# Reading a nanobody interface with an mRNA cap methyltransferase

A lysine projects from a helix of the target, a bilaterian mRNA (guanine-N(7))-methyltransferase, offering both a charged tip and a long hydrocarbon stem. The site around it includes glutamates, aromatic rings and aliphatic side chains.

Target sequence: MWQRWRLTEMEKRADSTKDLLSSKYSDPDTRFDICSCQFVYHYSFETYEQADMMLKNACGNLSPGGYFIGTTPNSFELVKRLEASETNSFGNDVYNVKFEKKGEYPLFGCKYDFHLEEVVDVPEFLVYFPLLEEMAKKHGMKLVYKMTFREFYEEKIKNEEHKMLLRRMQALEPYSTFGDSRLASDKPDDYEHAKEFIKDGKAKLPLGTLSKSEWEATSIYLVFAFEKQL

Starting nanobody: ELQLVESGGGLVQAGGSLTVSCAASGSISSIDIMGWSRQAPGKERELVAEIFSSGSTLYADTVKGRFTISRDNAKNTLYLQMNSLKPEDTAMYYCAAWRFSISKYTVQKYWGQGTQVTVSG

Predicted complex (target, then binder):
């Protein structure tokens, strides 16, 4: 018998930062086991009140032992890359990030523009995760993990079911010494990391990978999970 | 290096009022969150109230409507006004402060040593 999970997913809409969503439920005792917030929490960090409303909506209807899970850009990585840039922007052929200025990073309202190929530019706000963790405690939540996308990938690829899922989703590009029309980049240097990885002959080909520019873009993000306490 | 010293605790009758104060050894204008927690004998420490530098406040459900948190940046002092006190409010009350810095990647947490509040009757 399958265990049934009561799931809700938070969307990129302003009403999740301004309105109490439970007021719209037909059953006021509605509860969830998982609230998923993928690539959207960082829109709430314009003000304390918006970030707190987003947490109230994510956590307020979780049953004890339920999870608030999500993904968001890593503010340490964003600031690190910005401070290494000669300008107020950084990126590559896949993505670009632009701040209004360097050196001043308020806890709320620290706006940047994020451009990702095939995505319209939208303003985002830095999410300072130690502050998010403290704010989440007020809603009865305990942080149970936080990983960069790269750490999460490397940990989860140890499991064969996870490897097979990535293959079925075609999430990685097939790198081979014979050339490959399914690579996202036609720049030879974008796959030097893959070339170095296979040079001792032990890796199975084709090797699942991404271009260097794509790895740089995905390495901005982190994965987190909070658990609802009693 | 920021030191927090609570005062104003004591014995009070049920239904009474009491104000506890937290004096900081330096400026609190750069402190992002200040707050009060309490610990009753044999229980875990629990959040009572917090105030952000913006002026926004947050209260535990058990004290909402009865307690008021405030801060006076000129006096470097945090206050908790406690009204309609109940025996369940008996606890050691601790002052706390958090300073965050994105540019330095730091969190600095400061705690006081506490002040005892005892509600009789």
């Amino acid at each position: 018998m399958w265990q049934r999970w009561r799931l809700t997913e938070m969307e990129k809409r302003a009403d999740s930062t301004k309105d109490l969503l439970s007021s719209k439920y037909s059953d006021p005792d509605t509860r969830f086991d998982i609230c998923s917030c993928q690539f959207v929490y960082h829109y709430s960090f314009e003000t304390y009140e918006q970030a707190d409303m987003m947490l109230k909506n994510a956590c307020g209807n979780l049953s004890p032992g339920g999870y608030f899970i999500g993904t968001t850009p890593n503010s340490f990585e964003l600031v690190k890359r910005l401070e290494a840039s000669e300008t107020n922007s950084f990126g590559n052929d896949v993505y670009n990030v632009k701040f209004e200025k360097k050196g001043e990073y308020p806890l709320f309202g620290c706006k940047y523009d994020f451009h990702l190929e095939e995505v319209v530019d939208v303003p985002e706000f830095l999410v300072y995760f130690p502050l998010l963790e403290e704010m989440a405690k007020k809603h009865g939540m305990k942080l149970v993990y936080k990983m960069t996308f790269r750490e999460f990938y490397e940990e989860k690829i140890k499991n064969e079911e996870h490897k097979m899922l990535l293959r079925r989703m075609q999430a990685l590009e097939p790198y081979s010494t014979f050339g490959d029309s399914r690579l996202a980049s036609d720049k030879p240097d974008d796959y030097e990391h893959a070339k170095e990885f296979i040079k001792d002959g032990k890796a199975k080909l084709p090797l699942g990978t991404l271009s260097k520019s794509e790895w740089e873009a995905t390495s901005i993000y982190l994965v987190f999970a909070f658990e609802k306490q009693l | 290096e920021l030191q927090l010293v609570e005062s104003g605790g004591g014995l009070v009758q049920a239904g009474g009022s009491l104000t506890v104060s937290c004096a900081a050894s330096g400026s609190i204008s750069s402190i992002d969150i200040m707050g009060w927690s309490r610990q009753a004998p044999g229980k875990e420490r629990e959040l009572v109230a917090e105030i952000f530098s913006s002026g926004s406040t947050l209260y535990a459900d058990t004290v909402k409507g009865r307690f008021t948190i405030s801060r006076d940046n000129a006096k470097n002092t945090l206050y908790l006004q406690m009204n309609s006190l109940k025996p369940e409010d008996t606890a050691m009350y601790y002052c706390a402060a958090w300073r965050f810095s994105i540019s330095k990647y730091t969190v600095q947490k400061y705690w006081g040593q506490g002040t005892q509040v005892t509600v009789s009757g």

All structures here are predictions, and the outcomes are computed from them rather than measured. Numbering runs sequentially along each chain, not by an antibody scheme.

Initially, the binder's CDR2 meets that lysine, K138, along with target Y48 and E49, while CDR3 lies across target L107, Y128, P130 and L131. Each variant is compared with the reference, the best design so far.

## F52->Y + S54->Q + S101->N

This triple replacement ranks worse than the starting design. In the reference, binder F52 rests against target Y48, S54 has no consistent partner, and S101 makes a backbone hydrogen bond to target Y128. The variant cannot be placed reliably, so its contacts offer no explanation.

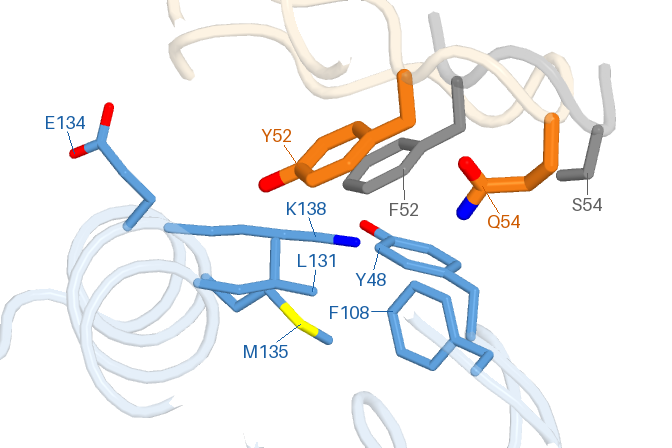
F52->Y + S54->Q near target Y48, F108 and K138, with old side chains in gray, new ones in orange and target residues in blue. These views use one predicted model apiece and draw its polar contacts as dashes; the text goes by what most predictions agree on, which may be fewer bonds.

## V107->I

V107->I is predicted to be deleterious. The binder's valine sits against target P130, and with isoleucine the binding geometry becomes uncertain. Only one carbon is added, which suggests that this contact is sensitive to size or shape.

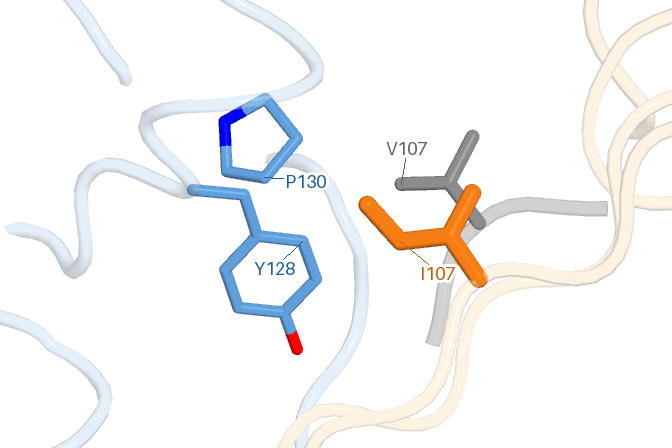
Binder V107->I beside target Y128 and P130.

## S56->T + S101->R + K109->F

Together, these replacements are expected to reduce affinity. Binder S56 originally touches target Y48 and hydrogen-bonds to E49, while binder S101 has its backbone bond to Y128. Phenylalanine at binder 109 removes a possible repulsion from target K137, but also a salt bridge with E134. No dependable pose emerges, and the effects cannot be separated.

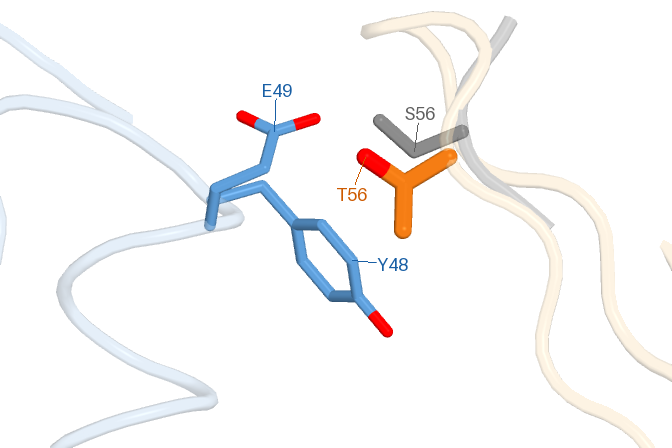
S56->T near target Y48 and E49, with the variant laid onto the earlier design's pose.

## F100->V

The F100->V variant is expected to be a weaker binder. The binder's phenylalanine spans target L107, Y128, P130, L131 and E134. Valine is also hydrophobic but probably too short to cover that surface, although the variant's placement is too uncertain to confirm this.

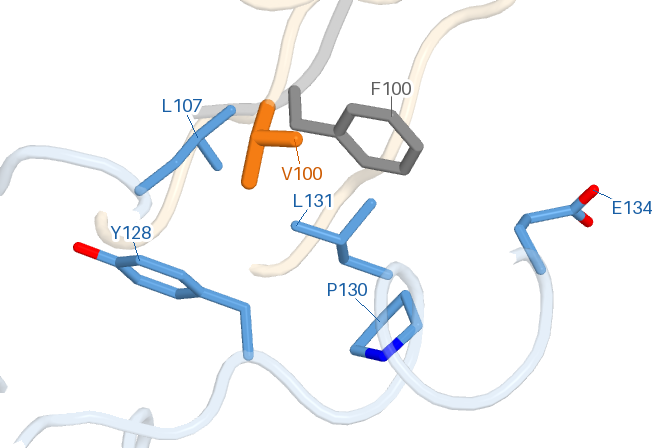
F100->V among target L107, Y128, P130, L131 and E134.

## F52->Y + L58->F + S101->N

This combination ranks far better than the start and becomes the reference. Binder Y52 keeps the contact with target Y48, adds F108, and hydrogen-bonds to K138, a bond that phenylalanine's side chain cannot make. Binder F58 lies against K138 as leucine did, and N101 preserves the backbone bond to target Y128.

Two of these replacements also appear in the first variant, so their value seems to depend on context, perhaps on having a ring at 58.

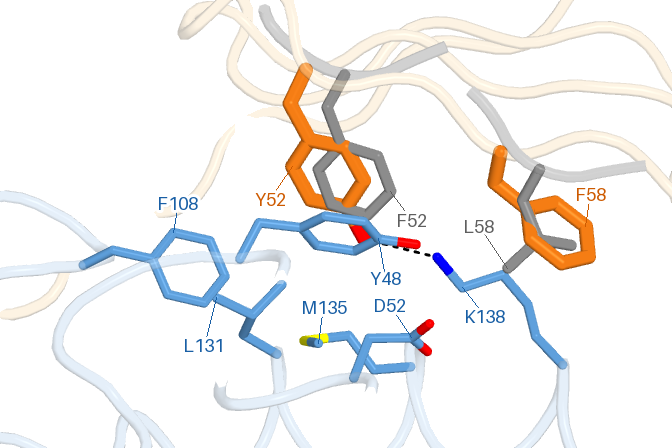
F52->Y + L58->F around target Y48, F108 and K138.

## Y52->F + F58->L

Reverting these two positions is predicted to be strongly damaging. The hydroxyl and the ring that meet target K138 both disappear, and no clear pose remains. This variant is simply the start with N101, so the preceding gain evidently needs one or both CDR2 replacements.

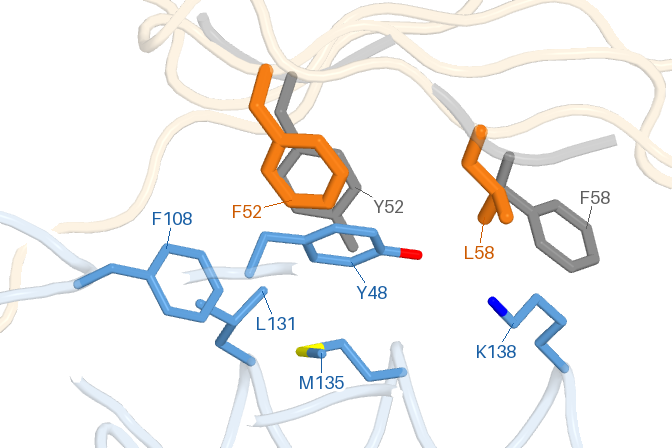
Y52->F + F58->L with target Y48, F108 and K138.

## Y52->D + S56->V

Y52->D + S56->V ranks far worse. Aspartate could in principle pair with target K138, but it lacks the ring that meets Y48 and F108. Valine cannot reproduce serine's side-chain hydrogen bonding to target E49. Either loss could matter, and the variant has no trustworthy placement to inspect.

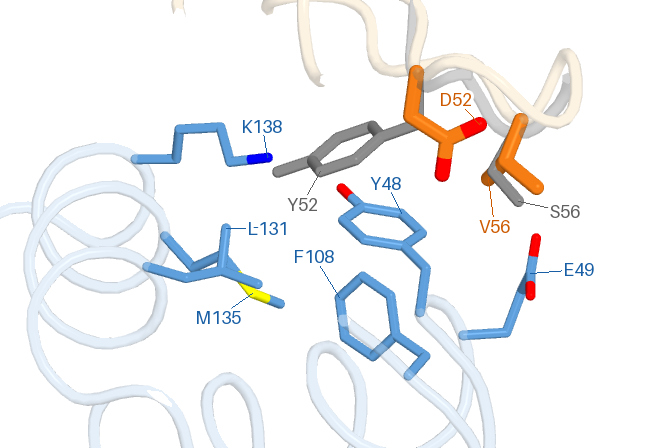
Y52->D + S56->V laid onto the earlier design's pose, near target Y48, E49, F108 and K138.

## F100->V + S103->G + V107->L

These CDR3 replacements are predicted to be deleterious. Binder V100 retains target L107 and Y128 but loses L131, and glycine gives up serine's faint contact with target V79 and Y105. The binder's new leucine extends its reach from target P130 to L107 and L131.

The pose also shifts, separating binder S56 from target Y48 and binder I102 from target L107, and breaking the backbone bond between N101 and Y128. Extra contacts at one position can accompany losses elsewhere.

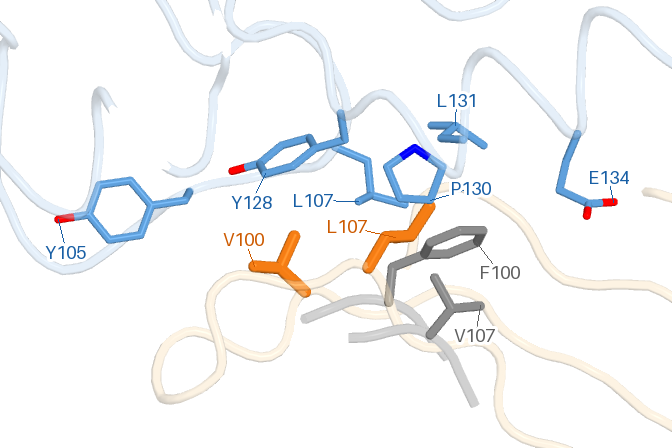
Binder F100->V + V107->L near target L107, Y128, P130 and L131.

## S56->K + F100->W

This pair is expected to reduce affinity sharply. Lysine might seem a good partner for target E49, and tryptophan a broader cover for target L107, Y128 and L131. Yet the variant finds no convincing pose, possibly because one or both larger side chains crowd the interface.

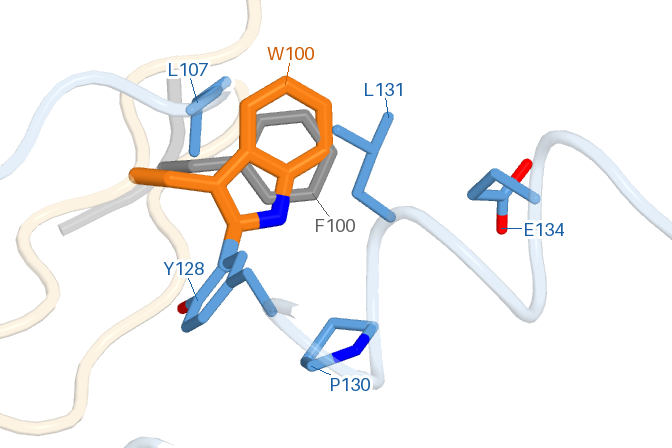
F100->W beside target L107, Y128, P130 and L131.

## S56->M

On its own, S56->M ranks far worse. Serine fits against target Y48 while hydrogen-bonding to E49, whereas methionine is longer, lacks a hydroxyl and leaves the complex poorly defined. This isolated replacement suggests that the position suits a small polar residue.

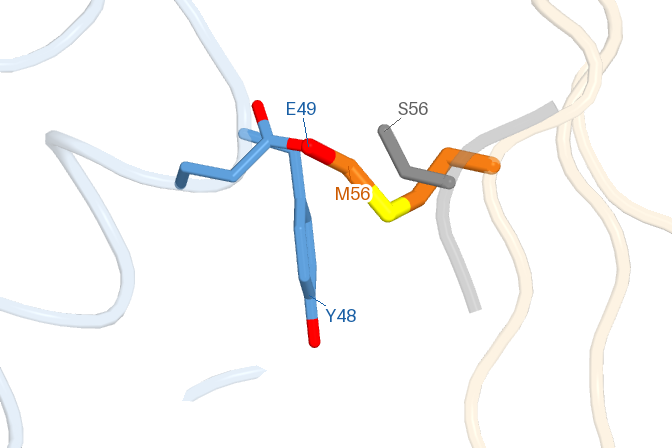
S56->M next to target Y48 and E49.

## S54->Q + W98->K

S54->Q + W98->K is predicted to be beneficial, and both replacements carry forward. Where tryptophan only grazes target E134, binder K98 forms a salt bridge with it. Binder Q54 brushes target Y48 and F108, where serine has no steady partner. Charge pairing is a plausible explanation, but neither replacement is tested alone.

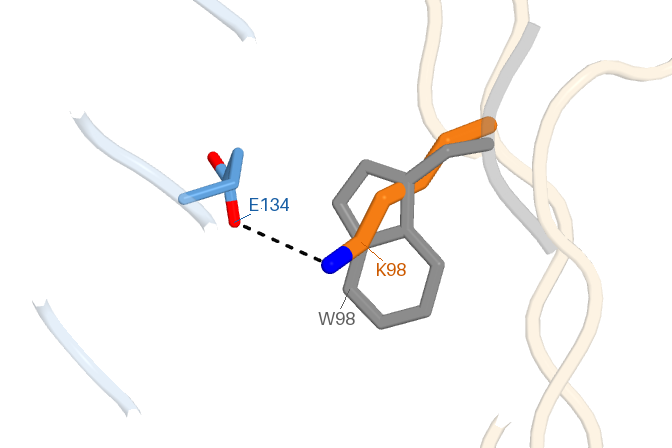
W98->K beside target E134.

## S56->Q + F58->D + K98->Y

With these replacements, the nanobody is expected to be a much weaker binder. Binder D58 gains a salt bridge to target K138, plus packing and a hydrogen bond with Y48. However, binder Q56 loses the bond to E49, Y98 trades the E134 salt bridge for a glancing contact, and Y52 no longer hydrogen-bonds to K138. The new polar contacts apparently fail to repay these losses.

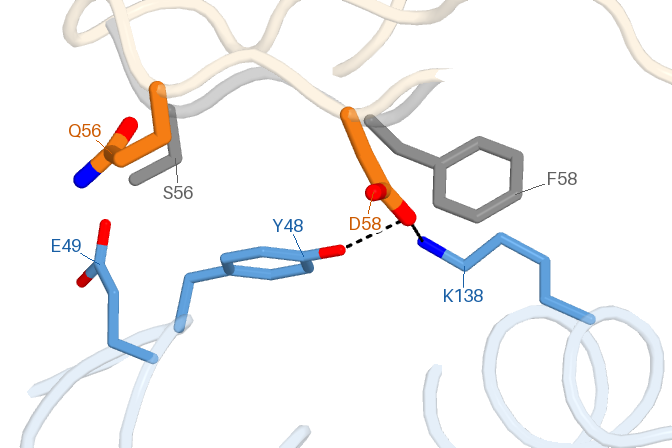
F58->D + S56->Q with target Y48, E49 and K138.

## S103->V

S103->V is expected to enhance affinity and joins the reference. Serine only skims target F76 and V79, whereas valine settles against target V79 and Y105. Its two methyl groups probably suit this nonpolar surface better than a hydroxyl does.

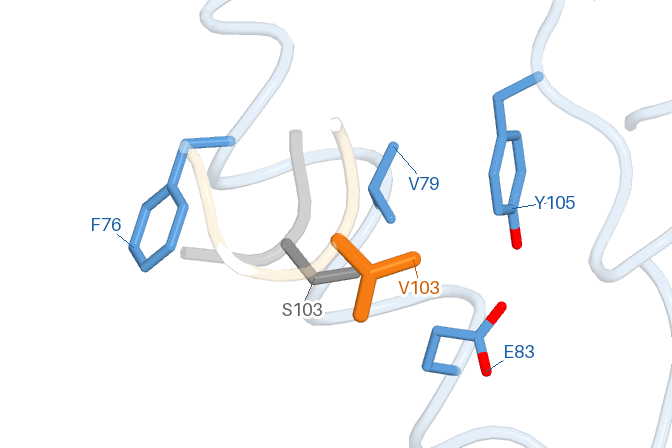
S103->V among target F76, V79, E83 and Y105.

## F58->L + V103->T

F58->L + V103->T is predicted to be strongly deleterious. Leucine still contacts target K138, but threonine only brushes target F76, V79 and Y105. Threonine resembles valine in shape, so its polarity may loosen the packing, though losing the ring at 58 may also contribute.

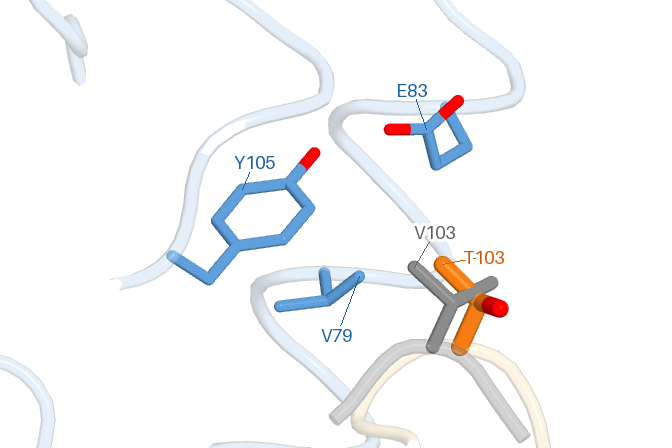
V103->T near target V79, E83 and Y105.

## What this target wants from a binder

The best design carries F52->Y + S54->Q + L58->F + W98->K + S101->N + S103->V. It ranks far better than the start, with moderate confidence in its predicted interface.

Final nanobody: ELQLVESGGGLVQAGGSLTVSCAASGSISSIDIMGWSRQAPGKERELVAEIYSQGSTFYADTVKGRFTISRDNAKNTLYLQMNSLKPEDTAMYYCAAKRFNIVKYTVQKYWGQGTQVTVSG

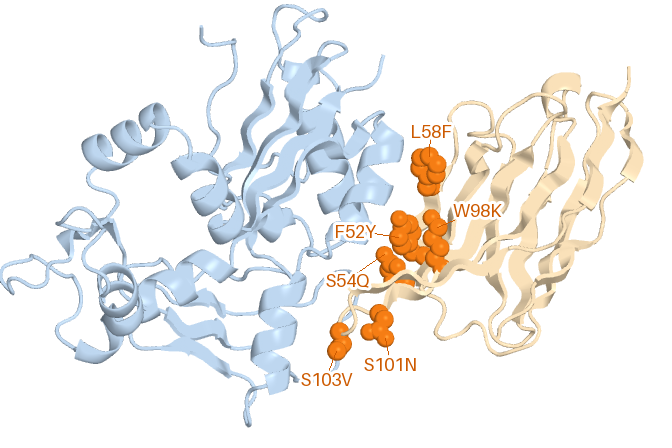
The whole final complex, with the target pale blue, the binder pale orange and side chains that differ from the start as orange spheres.

In CDR2, the predictions favor surrounding target K138 with an acid at binder 50, a tyrosine at 52 and a phenylalanine at 58, supported by framework L47. They also favor serine at 56, beside target Y48 and E49. Every variant that enlarges it ranks worse, although only methionine is tested alone.

In CDR3, they favor phenylalanine at 100 over the hydrophobic patch, a compact nonpolar residue at 103 against target V79 and Y105, and probably a positive charge at 98 facing target E134. Binder I102 and Y105 add packing, while N101 and T106 make backbone hydrogen bonds with target Y128.

The predictions argue against shrinking binder F100, enlarging S56 or V107, and stripping the rings from CDR2, even when a replacement offers an attractive new contact.